Target, a DivIVA domain-containing protein from Nocardioides: MDGTYDAQAGTRFPTTKWREGYDVASVDEFVARAERAVSFRDGSVRSEDVEQVRFAPVRWRTGYDMDAVDTHLEQLASQLKGIES

Starting antibody Fv: VH: EVQLQESGPSLVKPSQTLSLTCSVTGDSIEDDGWSWIRKFPGNKLEYMGYIYDEDQTFYHPSLKSRISITRDTSKNQHYLQLSSVTTEDTATYYCANDELDYWGEGTLVTVSA VL: DIVLTQSPATLSVTPGDSVSLSCRASQSISKSLHWYQQKSHESPRLLIKYAYWLESGIPSRFSGSGSGTDFTLSINSVETEDFGMYFCQQSIDPLLTFGGGTKLEIK

The predicted pose of the binder on its target:
Amino acid sequence: MDGTYDAQAGTRFPTTKWREGYDVASVDEFVARAERAVSFRDGSVRSEDVEQVRFAPVRWRTGYDMDAVDTHLEQLASQLKGIES
Amino acid sequence: EVQLQESGPSLVKPSQTLSLTCSVTGDSIEDDGWSWIRKFPGNKLEYMGYIYDEDQTFYHPSLKSRISITRDTSKNQHYLQLSSVTTEDTATYYCANDELDYWGEGTLVTVSA
Amino acid sequence: DIVLTQSPATLSVTPGDSVSLSCRASQSISKSLHWYQQKSHESPRLLIKYAYWLESGIPSRFSGSGSGTDFTLSINSVETEDFGMYFCQQSIDPLLTFGGGTKLEIK
């Protein structure tokens, strides 16, 4: 990836340089908690938490690609709904 | 609540420099970036540029040779200067914050001989 | 430059009608699309940011949808106070751009 995306080793999602994206730290923190909740089935994160989460946008520094994050959140919410039912 | 107010002349002659002041209350101009936008006759909005951390600026490429945005944090004000104006610079000028959710009232500037 | 094309240019409606306003981007802007209302002699007022997020103080009859290149602002049951100009604006690129506007007017 080049130009619009800058995928770095060890990042969860493609990054952005000159396009608006989500704050990396906030996404990493939330996604880690949600993935643990899926694995442990412990209710620590619920599907509605995933549906309602909002990450601070960033414009002048590296952020995560919004479409990539949103797609993953949809998958996490679906997985959590399956556990909750 | 953040409030913004533009001030400056309403009439400027061609070839002069347009100078406007934006006064900010309810927040410190150190905290965010601050923008200038203009609306031409015919409802066309144009983002002119903004100033942010450490007085770094971004300018519309077509204006880059004529525009200057600066600030004075002690007065909680930021400023627009646009040099070498022509009648095509006639517009309503707005200041706003970075995210464009707080706007000033706007001030009409007419460029006419 | 990212061009935003709004359609229609004018919508004439009766209070109580429900309407949809379109904004189409010349390239993908993800969800970085915002909607403003501007009445005569007033400043633009932010209604919705990031395609869906209703701003505080904005009536719930306003809603937004879309991502990528096609976006819609919907108003359920238009009230007389809603007549005016509506603009979309993108923030994905440092050079922010606005659509040409849709005028919502009384039939």
């Amino acid at each position: 990836m080049d130009g619009t995306y800058d995928a770095q080793a060890g990042t969860r999602f493609p990054t952005t340089k000159w396009r608006e994206g989500y704050d990396v730290a906030s996404v990493d923190e939330f996604v880690a908690r949600a993935e643990r909740a899926v694995s442990f089935r412990d209710g620590s994160v619920r599907s509605e938490d995933v549906e309602q989460v909002r990450f601070a946008p960033v414009r002048w520094r590296t952020g995560y690609d919004m479409d990539a994050v949103d797609t993953h959140l949809e998958q996490l919410a679906s997985q959590l709904k399956g556990i909750e039912s | 609540e953040v409030q913004l107010q533009e001030s400056g002349p309403s009439l400027v002659k061609p070839s002069q420099t347009l100078s406007l002041t934006c006064s900010v209350t309810g927040d410190s101009i150190e905290d965010d970036g601050w923008s200038w936008i203009r609306k031409f006759p015919g409802n066309k909005l144009e983002y002119m540029g903004y100033i942010y951390d450490e007085d770094q600026t971004f300018y519309h490429p077509s204006l880059k040779s004529r525009i200057s945005i600066t600030r004075d944090t002690s007065k909680n004000q930021h400023y627009l200067q646009l040099s070498s104006v022509t009648t095509e610079d006639t517009a309503t000028y707005y200041c706003a914050n970075d995210e464009l959710d707080y706007w000033g009232e706007g001030t009409l500037v007419t460029v006419s001989a | 430059d990212i061009v935003l094309t709004q359609s229609p240019a004018t919508l004439s409606v009766t209070p109580g009608d429900s309407v949809s306003l379109s904004c189409r981007a010349s390239q993908s802007i993800s969800k970085s699309l915002h909607w403003y209302q501007q009445k005569s002699h007033e400043s633009p007022r932010l209604l919705i940011k990031y395609a869906y997020w209703l701003e505080s103080g904005i009536p719930s009859r306003f809603s937004g949808s879309g991502s990528g290149t096609d976006f819609t602002l919907s108003i359920n049951s238009v009230e007389t106070e809603d007549f005016g100009m509506y603009f979309c604006q993108q923030s994905i690129d440092p050079l922010l751009t606005f659509g040409g506007g849709t005028k919502l007017e009384i039939k």

Binder residues carry H: or L: for the heavy or light chain, and unprefixed residues are the target's. Numbering is sequential along each chain. Nothing was measured: all structures and outcomes came from computational prediction.

The site lay mostly on target loops. Glu20 took hydrogen bonds from L:Ser32, L:Tyr50 and L:Ser91, and its backbone paired with that of L:Ile92. Arg59 formed a salt bridge with H:Asp98, while Trp60 rested against H:Tyr50 and L:Pro94. L:Trp53 lay against Arg54, and L:Ser30 reached the helical residues Met66 and Asp67. Each trial modified the incumbent, the best design so far.

## Trial 1

Next to the starting design, the variant with L:p.Ser30Ala, L:p.Tyr50Val and L:p.Ile92Leu was predicted to bind worse. No reliable pose emerged, so the new contacts were unknown. Alanine and valine lack the hydroxyls that had been available to Asp67 and Glu20, a plausible cost.

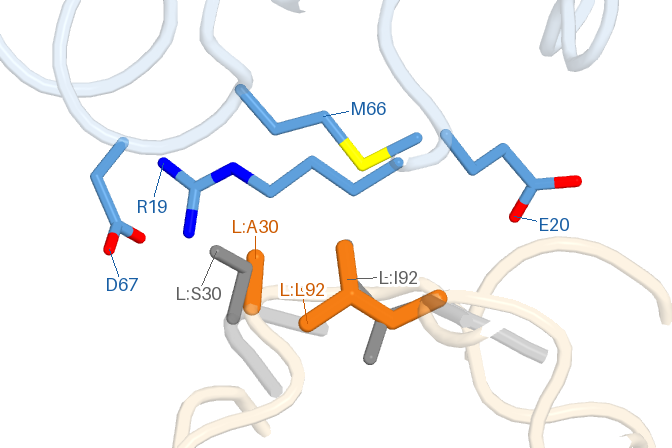
L:p.Ile92Leu and L:p.Ser30Ala near Arg19, Glu20, Met66 and Asp67, with old side chains gray, new ones orange and target residues blue. In every panel, a dashed line is a polar contact in that particular model; the text goes by what most predictions agree on, which may be fewer bonds.

## Trial 2

When introduced together, L:p.Ser30Ile, L:p.Ser91Gly and L:p.Leu96Ile impaired predicted binding. The complex was too uncertain to inspect, but the serines had hydrogen-bonded to Asp67 and Glu20, whereas L:Leu96 had only grazed Arg59. Losing polar partners for the target's acids may again have mattered.

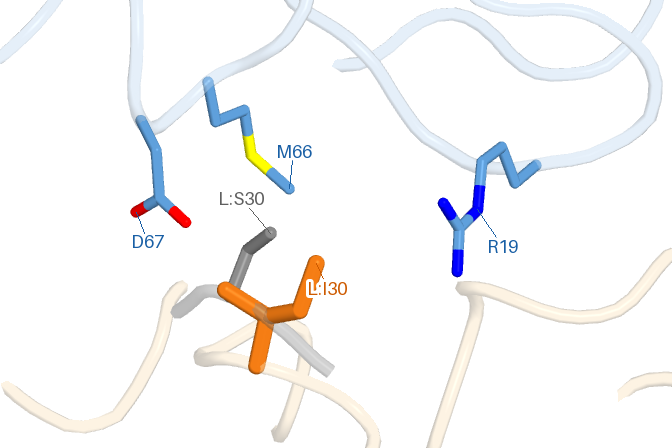
L:p.Ser30Ile beside Arg19, Met66 and Asp67.

## Trial 3

Once L:p.Ser28Asp and L:p.Trp53Glu were made, the modelled interaction was severely undermined. L:Ser28 had skimmed Arg19 and Asp67, and L:Trp53 had covered Arg54. Glutamate might have suited that arginine, and without a trustworthy pose the contacts left this loss unexplained.

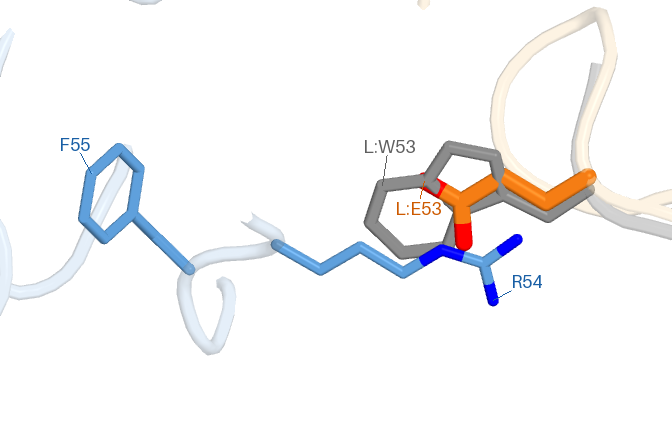
L:p.Trp53Glu overlaid on the earlier design's pose, with Arg54 and Phe55.

## Trial 4

For the binder carrying H:p.Tyr52Gln, H:p.Glu99Phe, L:p.Trp53Asp and L:p.Leu96Phe, predicted association was favored over the incumbent, and all four were kept. In CDR-H3, H:Glu99 had made no lasting contact, but phenylalanine nestled against Glu20, Pro57, Val58 and Arg59, plausibly filling space while removing a negative charge near Glu20.

L:Asp53 exchanged packing for a salt bridge with Arg54, and H:Gln52 brushed Arg59 and Trp60. Arg59 also gained packing from L:Phe96 and H:Tyr50 and a hydrogen bond from the framework residue H:Tyr47. Aromatic rings suit arginine's flat guanidinium group, although no substitution could be credited alone.

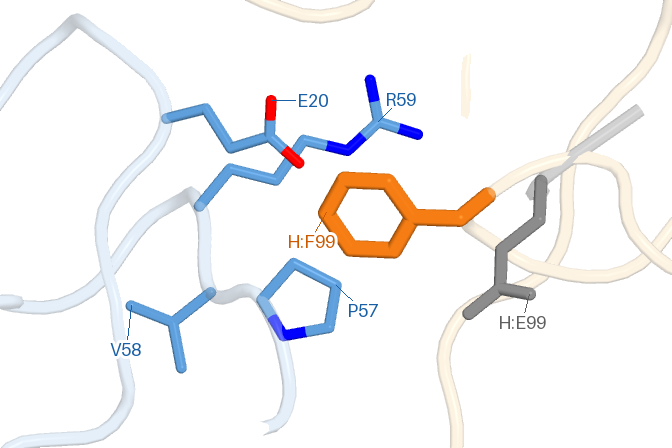
H:p.Glu99Phe among Glu20, Pro57, Val58 and Arg59.

## Trial 5

Compared with the new incumbent, the variant with H:p.Thr57Phe, L:p.Tyr50Gln, L:p.Ser91Arg and L:p.Phe96Tyr was expected to bind worse. L:Arg91 formed a salt bridge with Glu20 and L:Tyr96 a hydrogen bond with Arg59, while H:Phe57 found no stable partner. However, L:Gln50 lacked the former ring's packing against Glu20 and Met66, and H:Asp98 lost a backbone hydrogen bond to Arg59. These losses may have outweighed the polar gains.

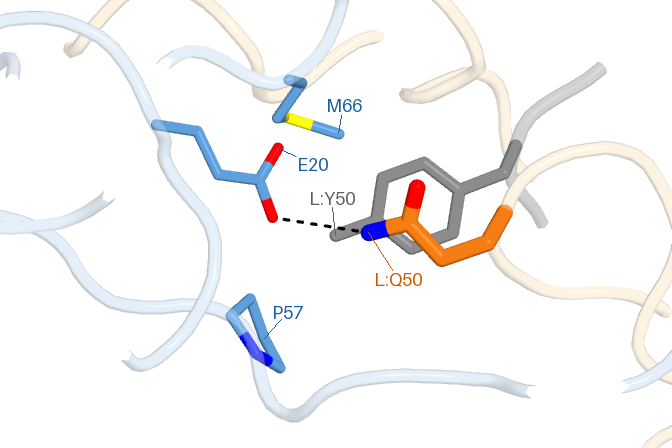
L:p.Tyr50Gln with Glu20, Pro57 and Met66.

## Trial 6

Introducing H:p.Gln52Gly, L:p.Leu54Arg, L:p.Ile92Tyr and L:p.Phe96Leu impaired computed binding. L:Tyr92 gained a hydrogen bond to Arg19 but lost the backbone pairing with Glu20. L:Leu96 still touched Arg59, yet H:Tyr47 and H:Tyr50 let go of it, suggesting that the ring had helped organize that pocket. Neither H:Gly52 nor L:Arg54 engaged the target.

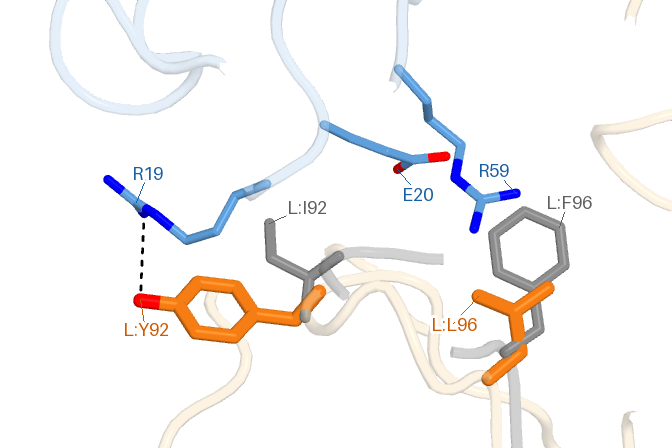
L:p.Ile92Tyr and L:p.Phe96Leu with Arg19, Glu20 and Arg59.

## Trial 7

With H:p.Asp98Asn, H:p.Phe99Leu, L:p.Tyr50Val and L:p.Ile92Leu in place, the predicted interaction was greatly weakened. The binder could not be positioned reliably. Neutralizing the salt-bridge partner of Arg59 while removing the rings that had lain against Glu20 probably stripped support from both residues.

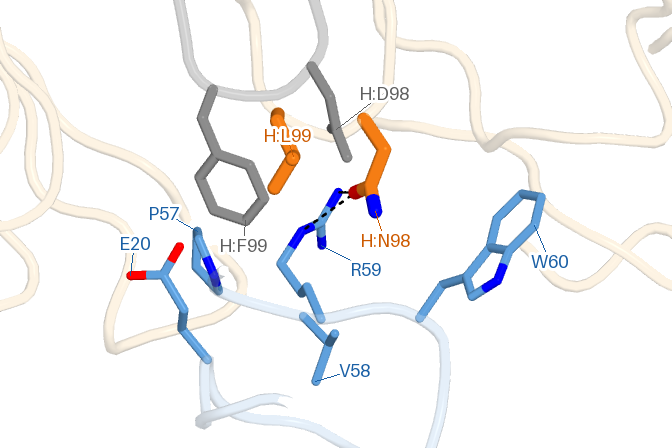
H:p.Phe99Leu and H:p.Asp98Asn with Glu20, Pro57, Val58, Arg59 and Trp60.

## Trial 8

For the binder carrying H:p.Glu54Ser and H:p.Asp55Gly, modelled association was favored, making it the incumbent. Neither CDR-H2 position held a steady contact before or after. Their neighbors changed instead: H:Asp53 formed a salt bridge with Arg61 and H:Gln52 leaned on the same arginine. Elsewhere, L:Asp93 met Trp18. The benefit was presumably indirect, perhaps from a more flexible loop less crowded with negative charge.

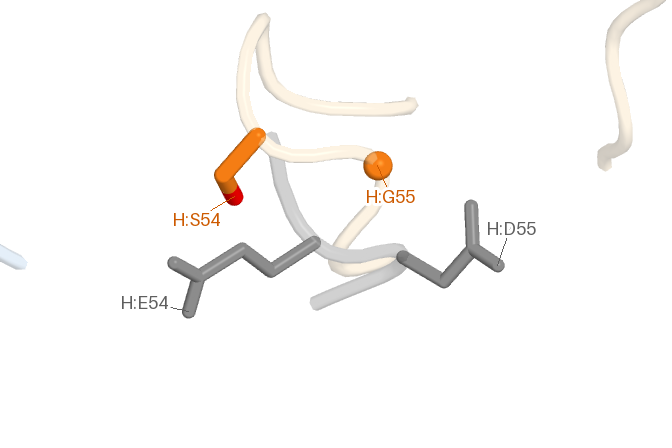
H:p.Glu54Ser and H:p.Asp55Gly, with no target residue near enough to draw.

## Trial 9

Next to this incumbent, the variant with H:p.Gln52Phe, L:p.Asp93Leu and L:p.Pro94Met was predicted to bind far worse. Its placement was unresolved. Phenylalanine could not reproduce the glutamine's hydrogen bond to the Arg59 backbone. L:Pro94 had fitted against Trp18, Arg59 and Trp60, so replacing its rigid ring may also have unsettled CDR-L3.

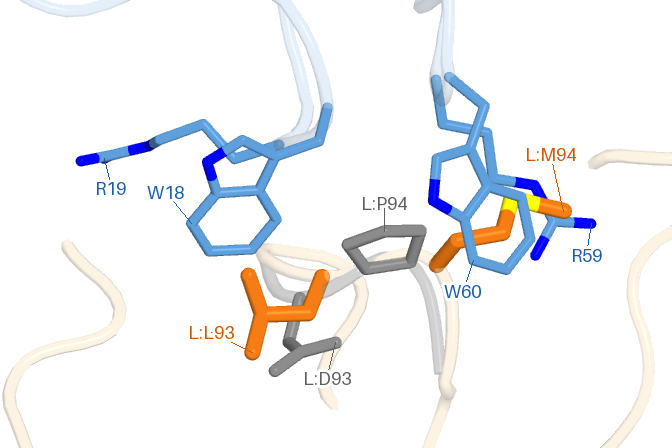
L:p.Pro94Met and L:p.Asp93Leu overlaid on the earlier design's pose, with Trp18, Arg19, Arg59 and Trp60.

## Trial 10

When introduced into the binder, H:p.Tyr50Phe, L:p.Tyr50His and L:p.Ile92Trp improved predicted binding and were carried forward. H:Phe50 still covered Arg59 and Trp60, so the hydroxyl appeared dispensable. L:His50 retained the hydrogen bond to Glu20 while its packing moved to Pro57, and L:Trp92 kept both the Arg19 contact and the Glu20 backbone pairing. L:Lys31 gained a hydrogen bond to Tyr22, though some packing elsewhere was lost. The set seemingly refined the fit while preserving the polar contacts.

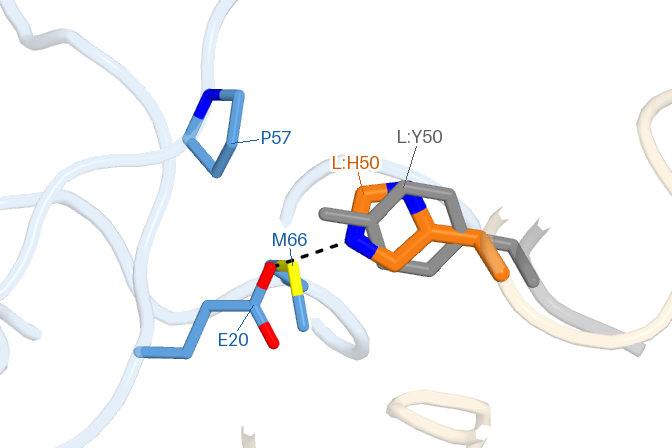
L:p.Tyr50His with Glu20, Pro57 and Met66.

## Trial 11

Once H:p.Ser35Arg and H:p.Phe50Val were made, the computed interaction was badly undermined. H:Arg35 put a positive charge beside Arg59, which serine had merely grazed, and H:Val50 left Arg59 and scarcely reached Trp60. Hydrogen bonds from H:Tyr47 and H:Gln52 and the Arg61 salt bridge also disappeared. Repulsion and lost aromatic cover were both likely contributors.

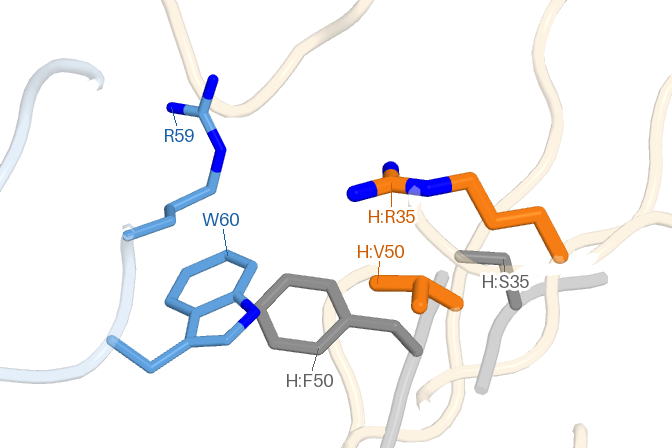
H:p.Phe50Val and H:p.Ser35Arg with Arg59 and Trp60.

## Trial 12

For the binder carrying H:p.Phe50Tyr, L:p.Ser30Asn, L:p.Asp53Trp and L:p.Phe96Tyr, predicted association was strongly disfavored relative to the incumbent. L:Trp53 gave up the salt bridge to Arg54, although L:Glu55 supplied another, and H:Phe99 lost contact with Glu20. L:Asn30 and both tyrosines kept their partners. Extra hydroxyls might have crowded Arg59, but the contacts did not explain so large a drop.

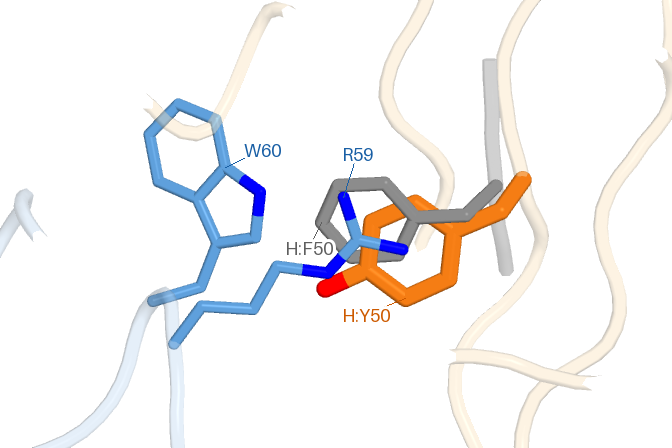
H:p.Phe50Tyr beside Arg59 and Trp60.

## Trial 13

Against the incumbent, the variant with H:p.Asp53Gln, L:p.Lys49Val and L:p.Phe96Asp was expected to bind far worse. L:Asp96 formed a salt bridge with Arg59, but that arginine lost its contacts with H:Tyr47, H:Phe50 and H:Gln52. H:Gln53 forfeited the Arg61 salt bridge, and L:Val49 lost a faint touch on Pro57. The new charge pair apparently could not compensate.

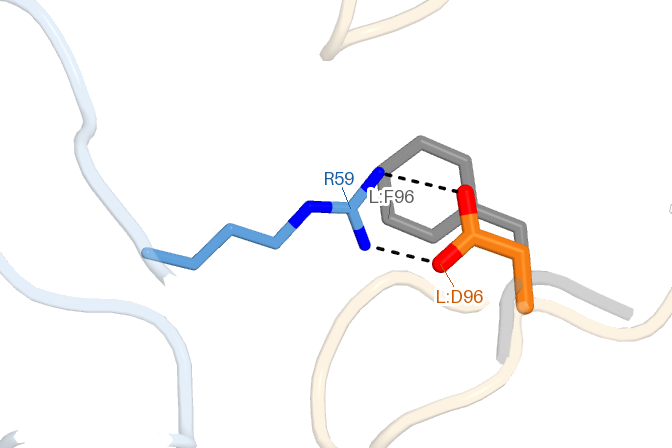
L:p.Phe96Asp beside Arg59.

## Trial 14

Introducing H:p.Phe50Leu, L:p.Ser32Ala, L:p.Asp53Tyr and L:p.Phe96Lys sharply impaired modelled binding. The pose shifted, with L:Lys96 placing like charge near Arg59 and H:Leu50 holding only Trp60. L:Ala32 lost the hydrogen bond to Glu20, and L:Tyr53 touched Arg54 without a salt bridge. The damage was probably spread across the interface.

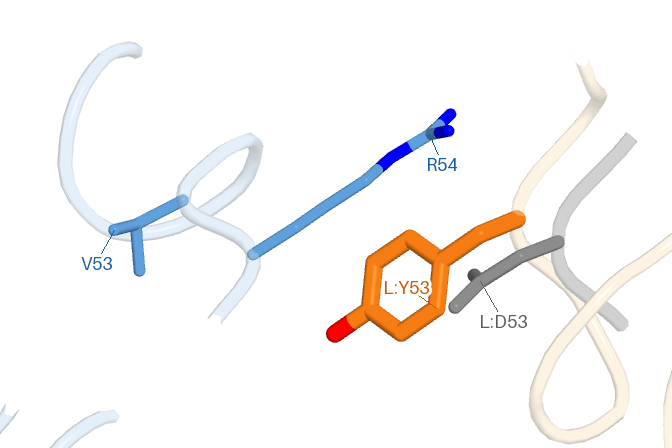
L:p.Asp53Tyr with Val53 and Arg54.

## Trial 15

After H:p.Gln52Met, H:p.Asp53Thr, H:p.Phe58Met and H:p.Asp98Ile were made, the predicted interaction was much weaker. No dependable structure resulted. The substitutions removed the acids that had paired with Arg61 and Arg59, the amide that had bonded to the Arg59 backbone, and a ring against Trp60, any of which could have mattered.

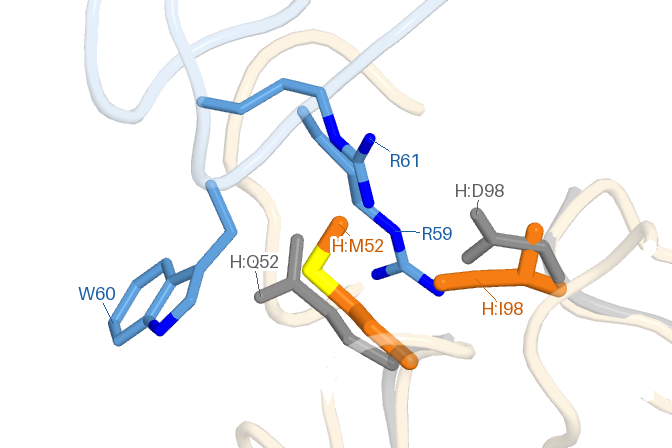
H:p.Gln52Met and H:p.Asp98Ile overlaid on the earlier design's pose, with Arg59, Trp60 and Arg61.

## Trial 16

For the binder carrying H:p.Phe50Tyr, L:p.Trp92Tyr, L:p.Pro94Ser and L:p.Phe96Leu, computed association was heavily disfavored. L:Tyr92 added a hydrogen bond to Arg19, and L:Ser94 made a backbone bond with Trp18 in place of proline's with Arg59. Although L:Leu96 still met Arg59, H:Tyr47, H:Tyr50 and H:Gln52 no longer held it, and the Arg61 salt bridge broke. As in trial 6, the arginine pocket seemed to loosen.

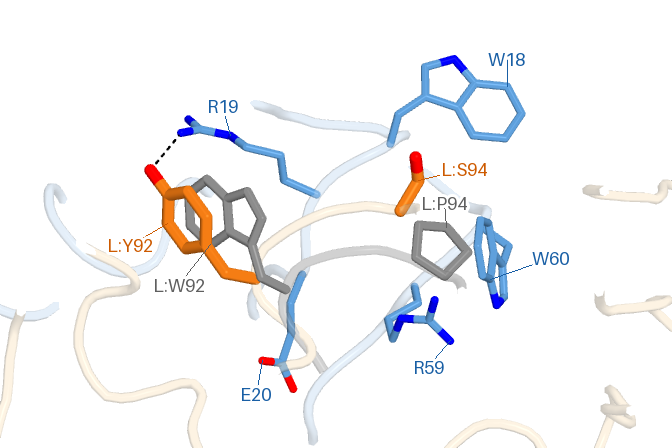
L:p.Pro94Ser and L:p.Trp92Tyr with Trp18, Arg19, Glu20, Arg59 and Trp60.

## What the predictions favored

The best design came from trial 10 and combined the substitutions of trials 4, 8 and 10. It had a confidently modelled interface and was predicted to bind far better than the start.

Final sequence: VH: EVQLQESGPSLVKPSQTLSLTCSVTGDSIEDDGWSWIRKFPGNKLEYMGFIQDSGQTFYHPSLKSRISITRDTSKNQHYLQLSSVTTEDTATYYCANDFLDYWGEGTLVTVSA VL: DIVLTQSPATLSVTPGDSVSLSCRASQSISKSLHWYQQKSHESPRLLIKHAYDLESGIPSRFSGSGSGTDFTLSINSVETEDFGMYFCQQSWDPLFTFGGGTKLEIK

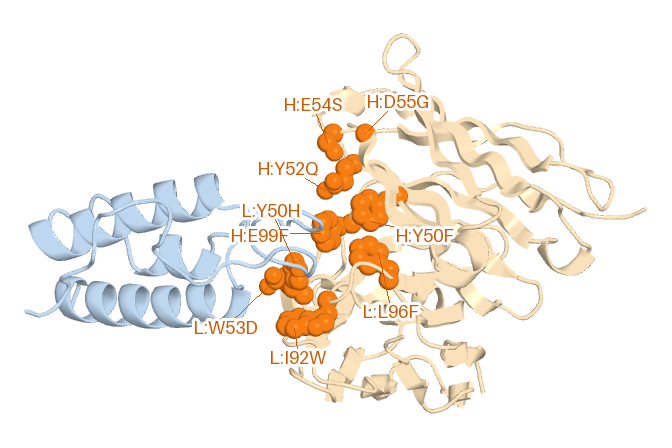
The final complex, with the target pale blue, the binder pale orange and side chains that differ from the start as orange spheres.

Above all, the predictions favored enclosing Arg59 with phenylalanines at H:50, H:99 and L:96, an acid at H:98, and hydrogen bonds from H:Tyr47 and H:Gln52. Neighboring Trp60 was served by the nonpolar rings of H:Phe50, H:Phe58 and L:Pro94. Around Glu20, they favored hydrogen-bond donors, namely small serines at L:32 and L:91 and a polar ring at L:50, with L:Trp92 pairing backbones and covering Arg19. Farther out, aspartates at H:53 and L:53 matched Arg61 and Arg54, L:Ser30 bonded to Asp67, and L:Lys31 engaged Tyr22 and Asp70. Small, neutral residues at H:54 and H:55 appeared to help indirectly.

Because substitutions always came in groups, these preferences remained inferences. The predictions disfavored designs that placed positive charge near Arg59, replaced the rings around it, or removed polar partners of the target's charged residues. An added salt bridge or hydrogen bond did not rescue variants that disturbed the Arg59 pocket.